The target was human Sushi domain-containing protein 2 (SUSD2).

Target sequence: RLASAFGDPHFVTFDGTNFTFNGRGEYVLLEAALTDLRVQARAQPGTMSNGTETRGTGLTAVAVQEGNSDVVEVRLANRTGGLEVLLNQEVLSFTEQSWMDLKGMFLSVAAGDRVSIMLASGAGLEVSVQGPFLSVSVLLPEKFLTHTHGLLGTLNNDPTDDFTLHSGRVLPPGTSPQELFLFGANWTVHNASSL

Starting nanobody, numbered sequentially along the chain: EVQLVESGGGLVQPGGSLRLSCAASGFTFSSYGMSWVRQAPGKGLEWIGRIYHSGSTSYNPSLKSLVTISRDNSKNTLYLQMNSLRAEDTATYYCARGVRITYSGSKYEMDVWGQGTTVTVSS

Predicted structure:
């Protein structure tokens, strides 16, 4: 099952719910206790090709860890728009090869600044550049059914509970922009939990 | 533009000490390893050492007792402290940005270099 985040930022949950959350900071896209999978993203204003900041925010970095795997971050490179890949907080170069077999995951870089990550569970991420921001897709195998939380929603074939807060409270469909912002802010990453 | 600028070179007497600085800009300094390399007049490049993003260091064994590499990520600055200098330490000293190219971390590529700063050790 696929979920995505792109643009300013616009989210499509695993069950197909669409929403926009124009936050600034670090957020939980996905947590799945089944495999101890964690995906976090940073949202901030972008830098246009002329050096000015965008008016809204979008994703500029995404980080992933599953269980005791290595930690991988993919972020926008400063100034030139490409992507940087970090392995355990250090920049990793793909000048000699376009792939790397890491602890608990397989990483590949394709032409056009696209990074693919396959996790031991079979979960996958794809990260690419979209304008001043990242486009992120997350693909989950069926075993994750009923096991996901975060901004990409619950995977249970019922989009009506995709806006589930940490408390377990569900915001209804058609929730106001102010309440959607509270949902997004509810999934803020605190410094101690940051990947 | 990624840029590295060395400073602090000059004339020093044998037995003296000197601290070189390398100011970094245009990239996220804290995510990169950094290296010092020197070139004596008419000689090839000699690797001095590396400081990793974590602050850990690795040195050329022949120079290990004479040098200390440090970094201040809040100031985007790399340092080289040199002690007990001798005439053979006369060289141009360069800083370079490193990127990790293997999973094991055994191999780094120095992809951006500074212009160098000249140290002359003379009585």
């Amino acid at each position: 099952r696929l979920a995505s985040a792109f643009g300013d930022p616009h989210f499509v949950t695993f069950d197909g719910t669409n929403f926009t959350f124009n936050g600034r900071g670090e957020y939980v896209l996905l947590e799945a206790a089944l495999t101890d999978l964690r995906v976090q993203a940073r949202a901030q204003p972008g830098t246009m090709s002329n050096g000015t900041e965008t008016r809204g925010t979008g994703l500029t970095a995404v980080a992933v860890q599953e269980g005791n795997s290595d930690v991988v971050e993919v972020r926008l490179a400063n100034r030139t728009g490409g992507l940087e890949v970090l392995l355990n907080q250090e920049v990793l170069s793909f000048t000699e090869q376009s792939w790397m077999d890491l602890k608990g995951m397989f990483l590949s870089v394709a032409a056009g600044d696209r990074v693919s990550i396959m996790l031991a569970s079979g979960a996958g991420l794809e990260v690419s550049v979209q304008g001043p921001f990242l486009s992120v897709s997350v693909l989950l195998p069926e075993k994750f059914l009923t096991h996901t939380h975060g901004l990409l929603g619950t995977l249970n074939n019922d989009p009506t509970d995709d806006f589930t807060l940490h408390s377990g409270r569900v915001l209804p469909p058609g929730t106001s922009p102010q309440e959607l912002f509270l949902f997004g802010a509810n999934w803020t990453v605190h410094n101690a939990s940051s990947l | 533009e990624v840029q590295l600028v060395e400073s602090g070179g000059g004339l020093v007497q044998p037995g003296g000490s000197l601290r070189l600085s390398c100011a970094a800009s245009g990239f996220t300094f804290s995510s990169y390893g950094m290296s010092w390399v020197r070139q004596a007049p008419g000689k090839g490049l000699e690797w001095i050492g590396r400081i990793y993003h974590s602050g850990s260091t690795s040195y050329n064994p022949s120079l290990k007792s004479l040098v200390t590499i440090s970094r201040d990520n809040s100031k985007n600055t790399l340092y080289l402290q040199m002690n007990s200098l001798r005439a053979e330490d006369t060289a141009t000293y360069y800083c370079a940005r490193g990127v990790r190219i293997t999973y094991s971390g055994s191999k780094y590529e120095m992809d951006v270099w500074g212009q160098g700063t000249t140290v002359t050790v003379s009585s």

All structures and outcomes here were computed rather than measured, and real binding may differ.

## Trial 1: positions 53 and 107

The binder swaps His53→Ala in CDR2 and Lys107→Pro in CDR3 decreased predicted affinity. His53 had only grazed target Glu90, whereas Ala53, in a shifted pose, made a backbone-to-backbone hydrogen bond with target Asp101. Position 107 had no lasting contact either way. The contacts did not explain the decrease, and the starting design remained the parent sequence.

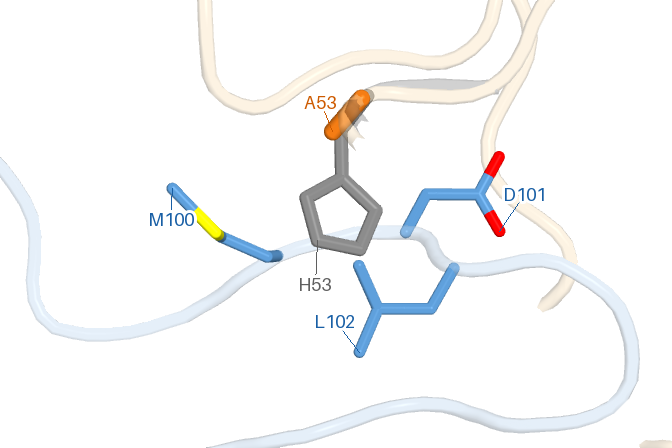
His53→Ala near target Met100, Asp101 and Leu102, with the old binder overlaid on the new pose (old side chain gray, new orange, target residues blue). Here and below, any dashes link polar atoms that lie close in one sampled model; the description keeps to bonds found in a majority of the models.

## Trial 2: positions 26 and 33

With Gly26→Gln and Gly33→Tyr in CDR1, computed binding went down sharply. Neither glycine had steadily touched the target, yet the variant could not be placed reliably. Added bulk or lost backbone freedom may have been responsible.

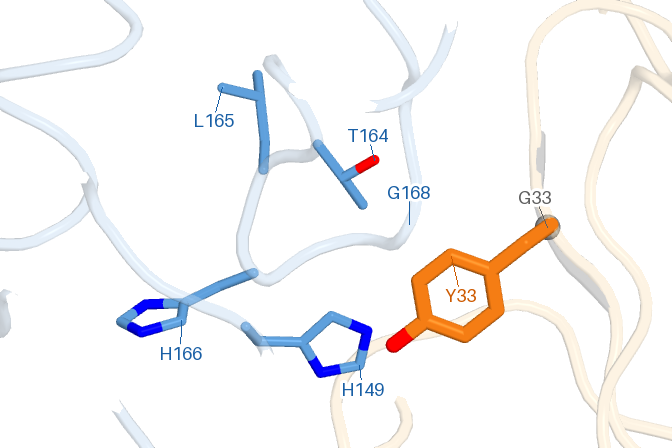
Gly33→Tyr near target His149, Leu165 and His166, with the old binder overlaid on the new pose.

## Trial 3: positions 101 and 106

The CDR3 swaps Ile101→Trp and Ser106→Ala brought a large decrease in predicted affinity. The original residues had no stable contacts and the new pose was uncertain, leaving the cause unclear.

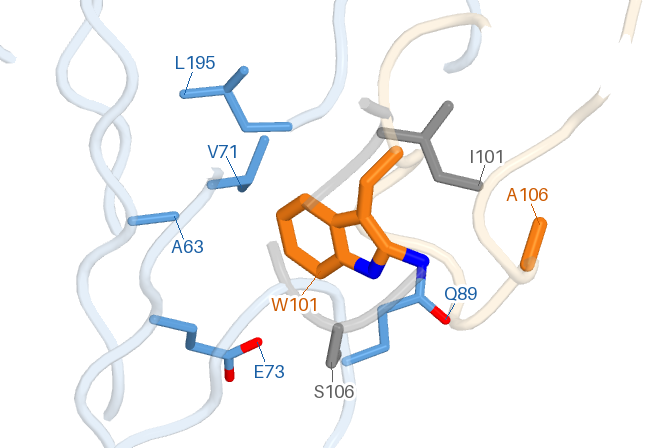
Ile101→Trp and Ser106→Ala near target Val71, Glu73 and Gln89, with the old binder overlaid on the new pose.

## Trial 4: positions 103 and 106

After Tyr103→Ile and Ser106→Gly in CDR3, computed binding went down steeply. No dependable pose emerged, and neither old residue had held a contact that would explain the drop. The parent sequence was still the starting design.

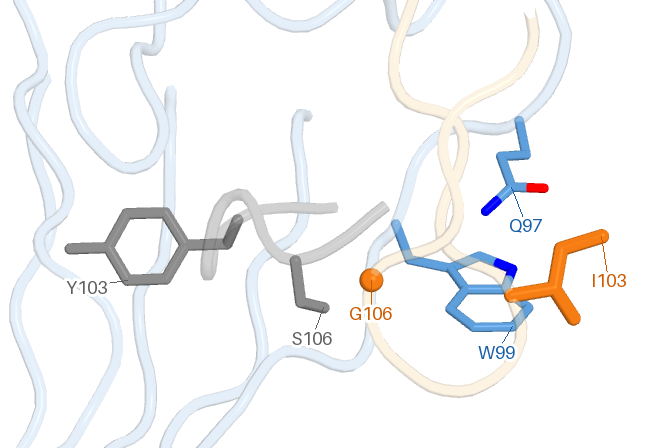
Tyr103→Ile and Ser106→Gly near target Gln97 and Trp99, with the old binder overlaid on the new pose.

## Trial 5: positions 53, 58 and 101

Together, His53→Ala, Ser58→Asp and Ile101→Trp increased predicted affinity. The pose shifted, and binder Ala53 lay against target Met100 while pairing its backbone with that of Asp101, in a target strand. In CDR2, where Ser58 had been unengaged, Asp58 formed a salt bridge with target Lys103. Binder Ser30 gained a hydrogen bond to target Gln97, while Trp101 found no steady partner.

Because Ala53 had also appeared in trial 1, the new charge pair was a plausible contributor, though it was never tested alone. All three swaps entered the parent sequence.

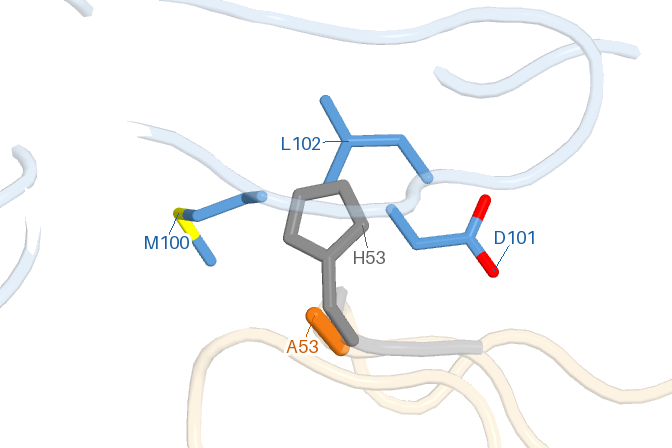
His53→Ala near target Met100, Asp101 and Leu102, with the old binder overlaid on the new pose.

## Trial 6: positions 99 and 112

Val99→Pro and Val112→Ile in CDR3 sent computed binding down. Neither valine had engaged the target, and of their replacements only Pro99 brushed it, at Asp101. Despite new packing elsewhere, binder Asp58 lost its salt bridge to target Lys103, and binder Tyr108 its hydrogen bond to target Asp101. Proline restricts the backbone and may have reshaped the loop. Neither swap was kept.

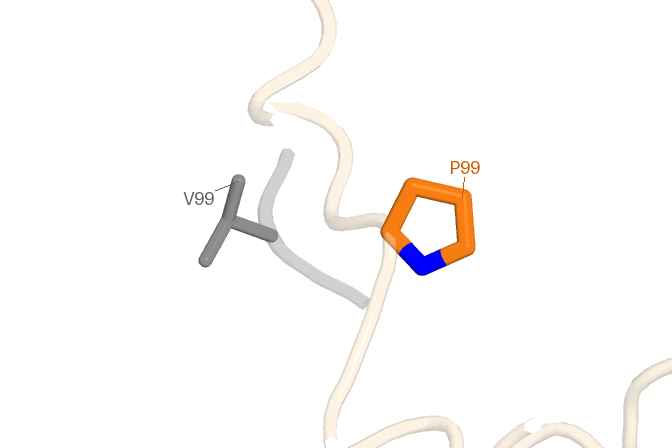
Val99→Pro, with no target residue near enough to draw.

## Trial 7: positions 33 and 110

With Gly33→Ala and Met110→Phe, computed binding went up. Binder Gly33 had by now been hydrogen-bonding to target Asp101 through its backbone, and Ala33 instead rested against that residue. Binder Arg100 also settled against Asp101 and gained a hydrogen bond to the backbone of target Leu102.

The added methyl group may have tightened the fit, although Phe110, which like the methionine lacked a stable contact, could have acted indirectly. Both swaps joined the parent sequence.

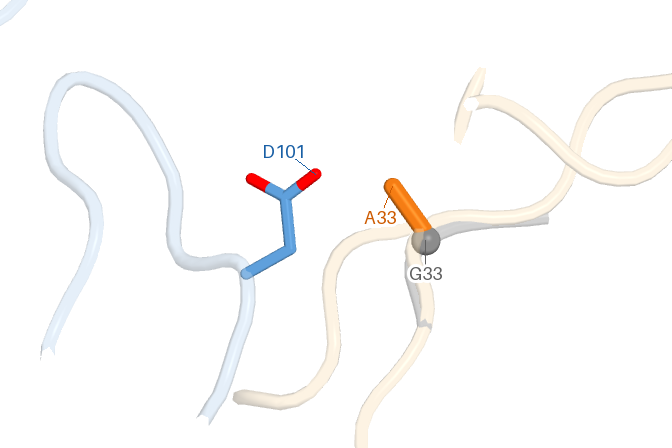
Gly33→Ala beside target Asp101.

## Trial 8: positions 54, 99 and 108

Combining Ser54→Gly, Val99→Pro and Tyr108→Asp decreased predicted affinity. Binder Ser54 had hydrogen-bonded to target Asp70 and leaned on Leu87, but glycine made only glancing contacts in an altered pose. Binder Tyr108 had both packed against and hydrogen-bonded to target Asp101. Aspartate did neither, and its like charge may have been repelled. Position 99 stayed out of steady contact. The three effects could not be separated, and the parent sequence stood.

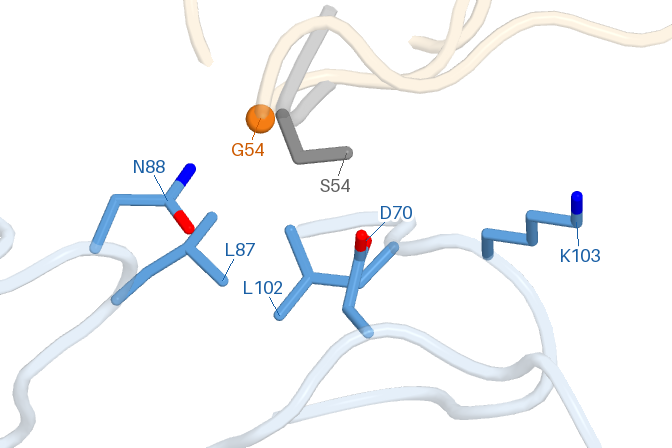
Ser54→Gly among target Asp70, Leu87, Asn88, Leu102 and Lys103.

## Trial 9: position 100

Arg100→Lys in CDR3 left predicted affinity about the same. Lysine preserved the salt bridge to target Asp101 but gave up arginine's packing and its hydrogen bonds to the backbone of target Leu102 and Met105. This suggested that positive charge mattered most, although new contacts between binder Tyr103 and target Gly122 may have compensated. Arginine was retained.

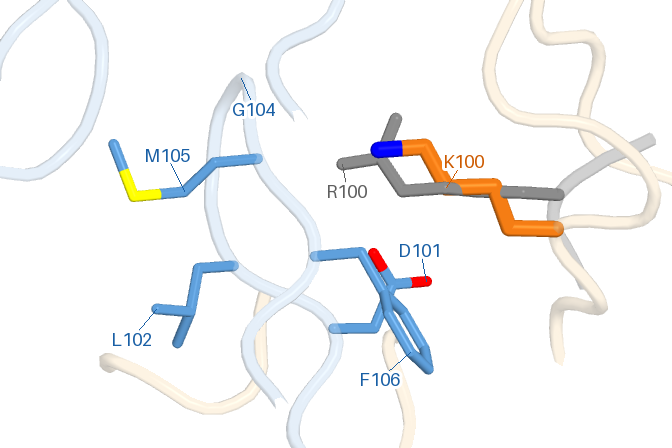
Arg100→Lys near target Asp101, Leu102, Met105 and Phe106.

## Trial 10: position 103

After Tyr103→Leu, computed binding was essentially unchanged. The binder's tyrosine had covered target Phe106 and Met118, while leucine reached only Phe106. A smaller hydrophobic side chain apparently sufficed on this nonpolar patch. The parent sequence kept tyrosine.

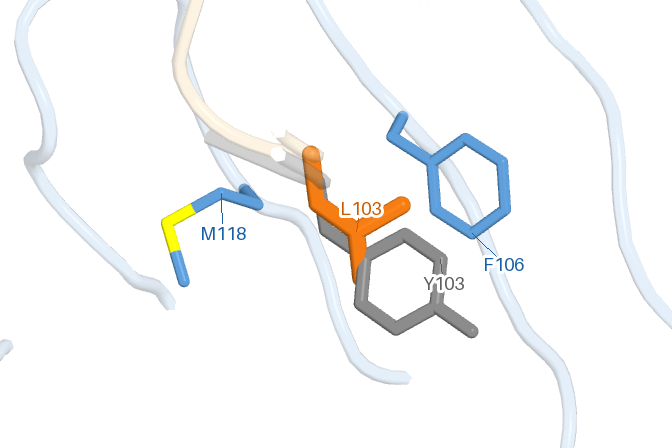
Tyr103→Leu beside target Phe106 and Met118.

## Trial 11: positions 98 and 109

Gly98→His and Glu109→Ala decreased predicted affinity greatly. Neither CDR3 position held the target before or after, so the effect was probably transmitted through the loop's shape. Binder Arg100 lost its salt bridge to target Asp101, and both it and Ala33 stopped packing there. New contacts from binder Trp101 to target Met105 and Phe106 evidently did not compensate, and the swaps were dropped.

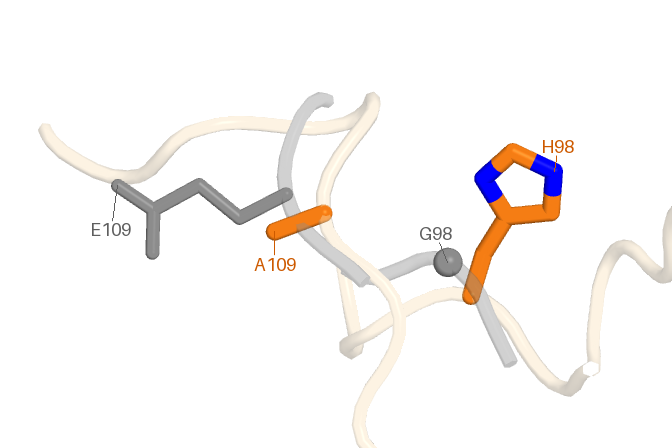
Gly98→His and Glu109→Ala, with no target residue near enough to draw.

## Trial 12: position 112

On its own, Val112→Ile increased predicted affinity slightly. Neither side chain engaged the target, and binder Arg100 ceased to lie against target Phe106, so the contacts offered no explanation. The result did point toward Pro99 as the likelier liability in trial 6. Ile112 passed into the parent sequence.

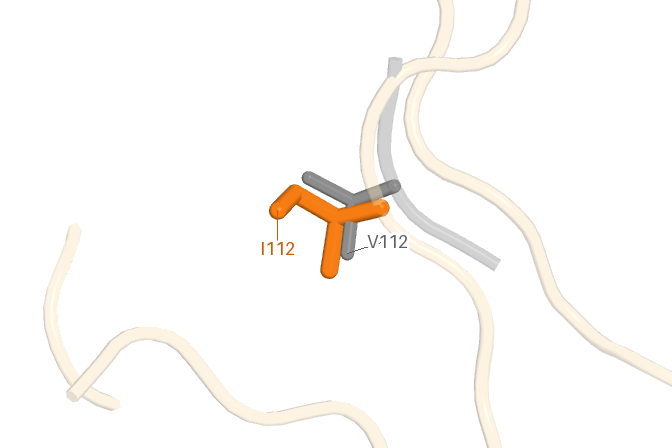
Val112→Ile, with no target residue near enough to draw.

## Trial 13: positions 100 and 105

When Arg100→Tyr was paired with Gly105→Trp, computed binding went down. Binder Tyr100 took over target Phe106 and Met118 from Tyr103, but its neutral ring could not replace the salt bridge to target Asp101. Binder Tyr108 also lost its hydrogen bond there. Gly105 had skimmed target Ala120, and tryptophan made no lasting contact. Trading polar bonds for packing seemed unfavorable, and neither swap was carried forward.

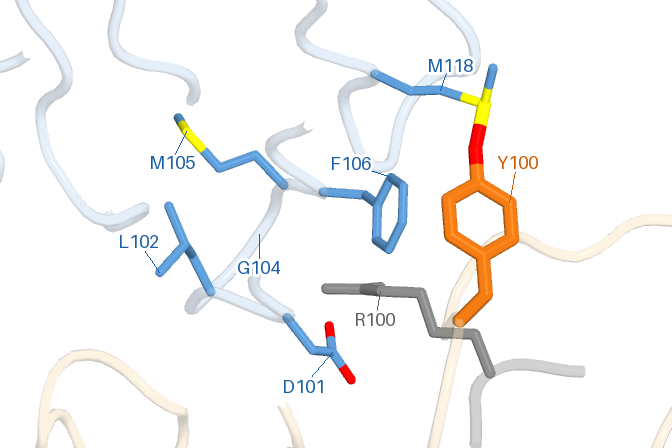
Arg100→Tyr near target Asp101, Phe106 and Met118.

## Trial 14: positions 31, 33 and 56

Ser31→Ile, Ala33→Tyr and Ser56→Arg produced a large decrease in predicted affinity, leaving no trustworthy pose. Binder Ser31 had hydrogen-bonded to the target backbone at Trp99 and Asp101, while Ser56 had bonded to target Asp70 and rested on Lys103. With Ala33, these were small residues in close contact, where bulk probably did not fit. Tyr33 had also featured in trial 2, but never alone. The parent sequence was unchanged.

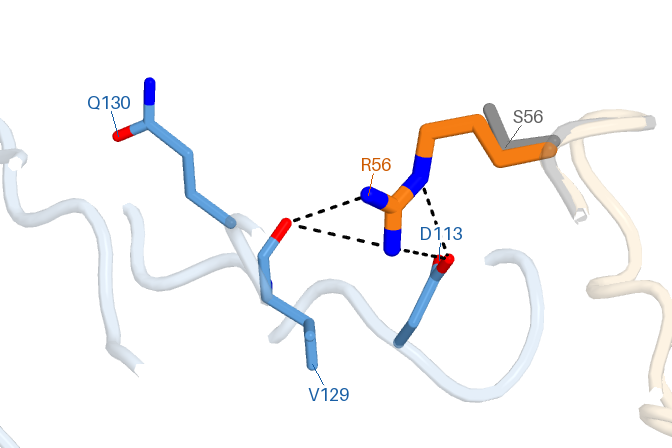
Ser56→Arg near target Asp113, Val129 and Gln130, with the old binder overlaid on the new pose.

## The final design and the target's preferences

The best design came from trial 12 and carried His53→Ala, Ser58→Asp, Ile101→Trp, Gly33→Ala, Met110→Phe and Val112→Ile. Its predicted affinity was far above that of the start, and its interface was modelled with moderate confidence.

Final sequence: EVQLVESGGGLVQPGGSLRLSCAASGFTFSSYAMSWVRQAPGKGLEWIGRIYASGSTDYNPSLKSLVTISRDNSKNTLYLQMNSLRAEDTATYYCARGVRWTYSGSKYEFDIWGQGTTVTVSS

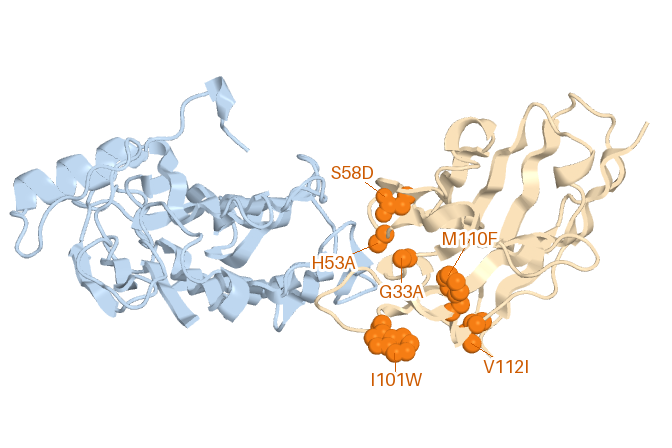
The final complex, with the target pale blue, the binder pale orange and side chains that differ from the start as orange spheres.

The predictions favored a binder gathered around the target strand from Trp99 to Leu102, especially Asp101. Small binder residues at 31, 33 and 53 lay close to this strand, with Ser31 and Ala53 bonding to its backbone. Asp101 was also met by binder Tyr108 and by a positive charge at 100, either arginine or lysine. On the flanks, the favored arrangement had small hydroxyl side chains at 54 and 56 for target Asp70, an acid at 58 for target Lys103, and a hydrophobic residue at 103 for target Phe106.

Mostly on the evidence of combined swaps, the predictions disfavored bulk at binder positions 31, 33 and 56, proline at 99, and changes that stripped Asp101 of its polar partners, even from CDR3 positions away from the interface.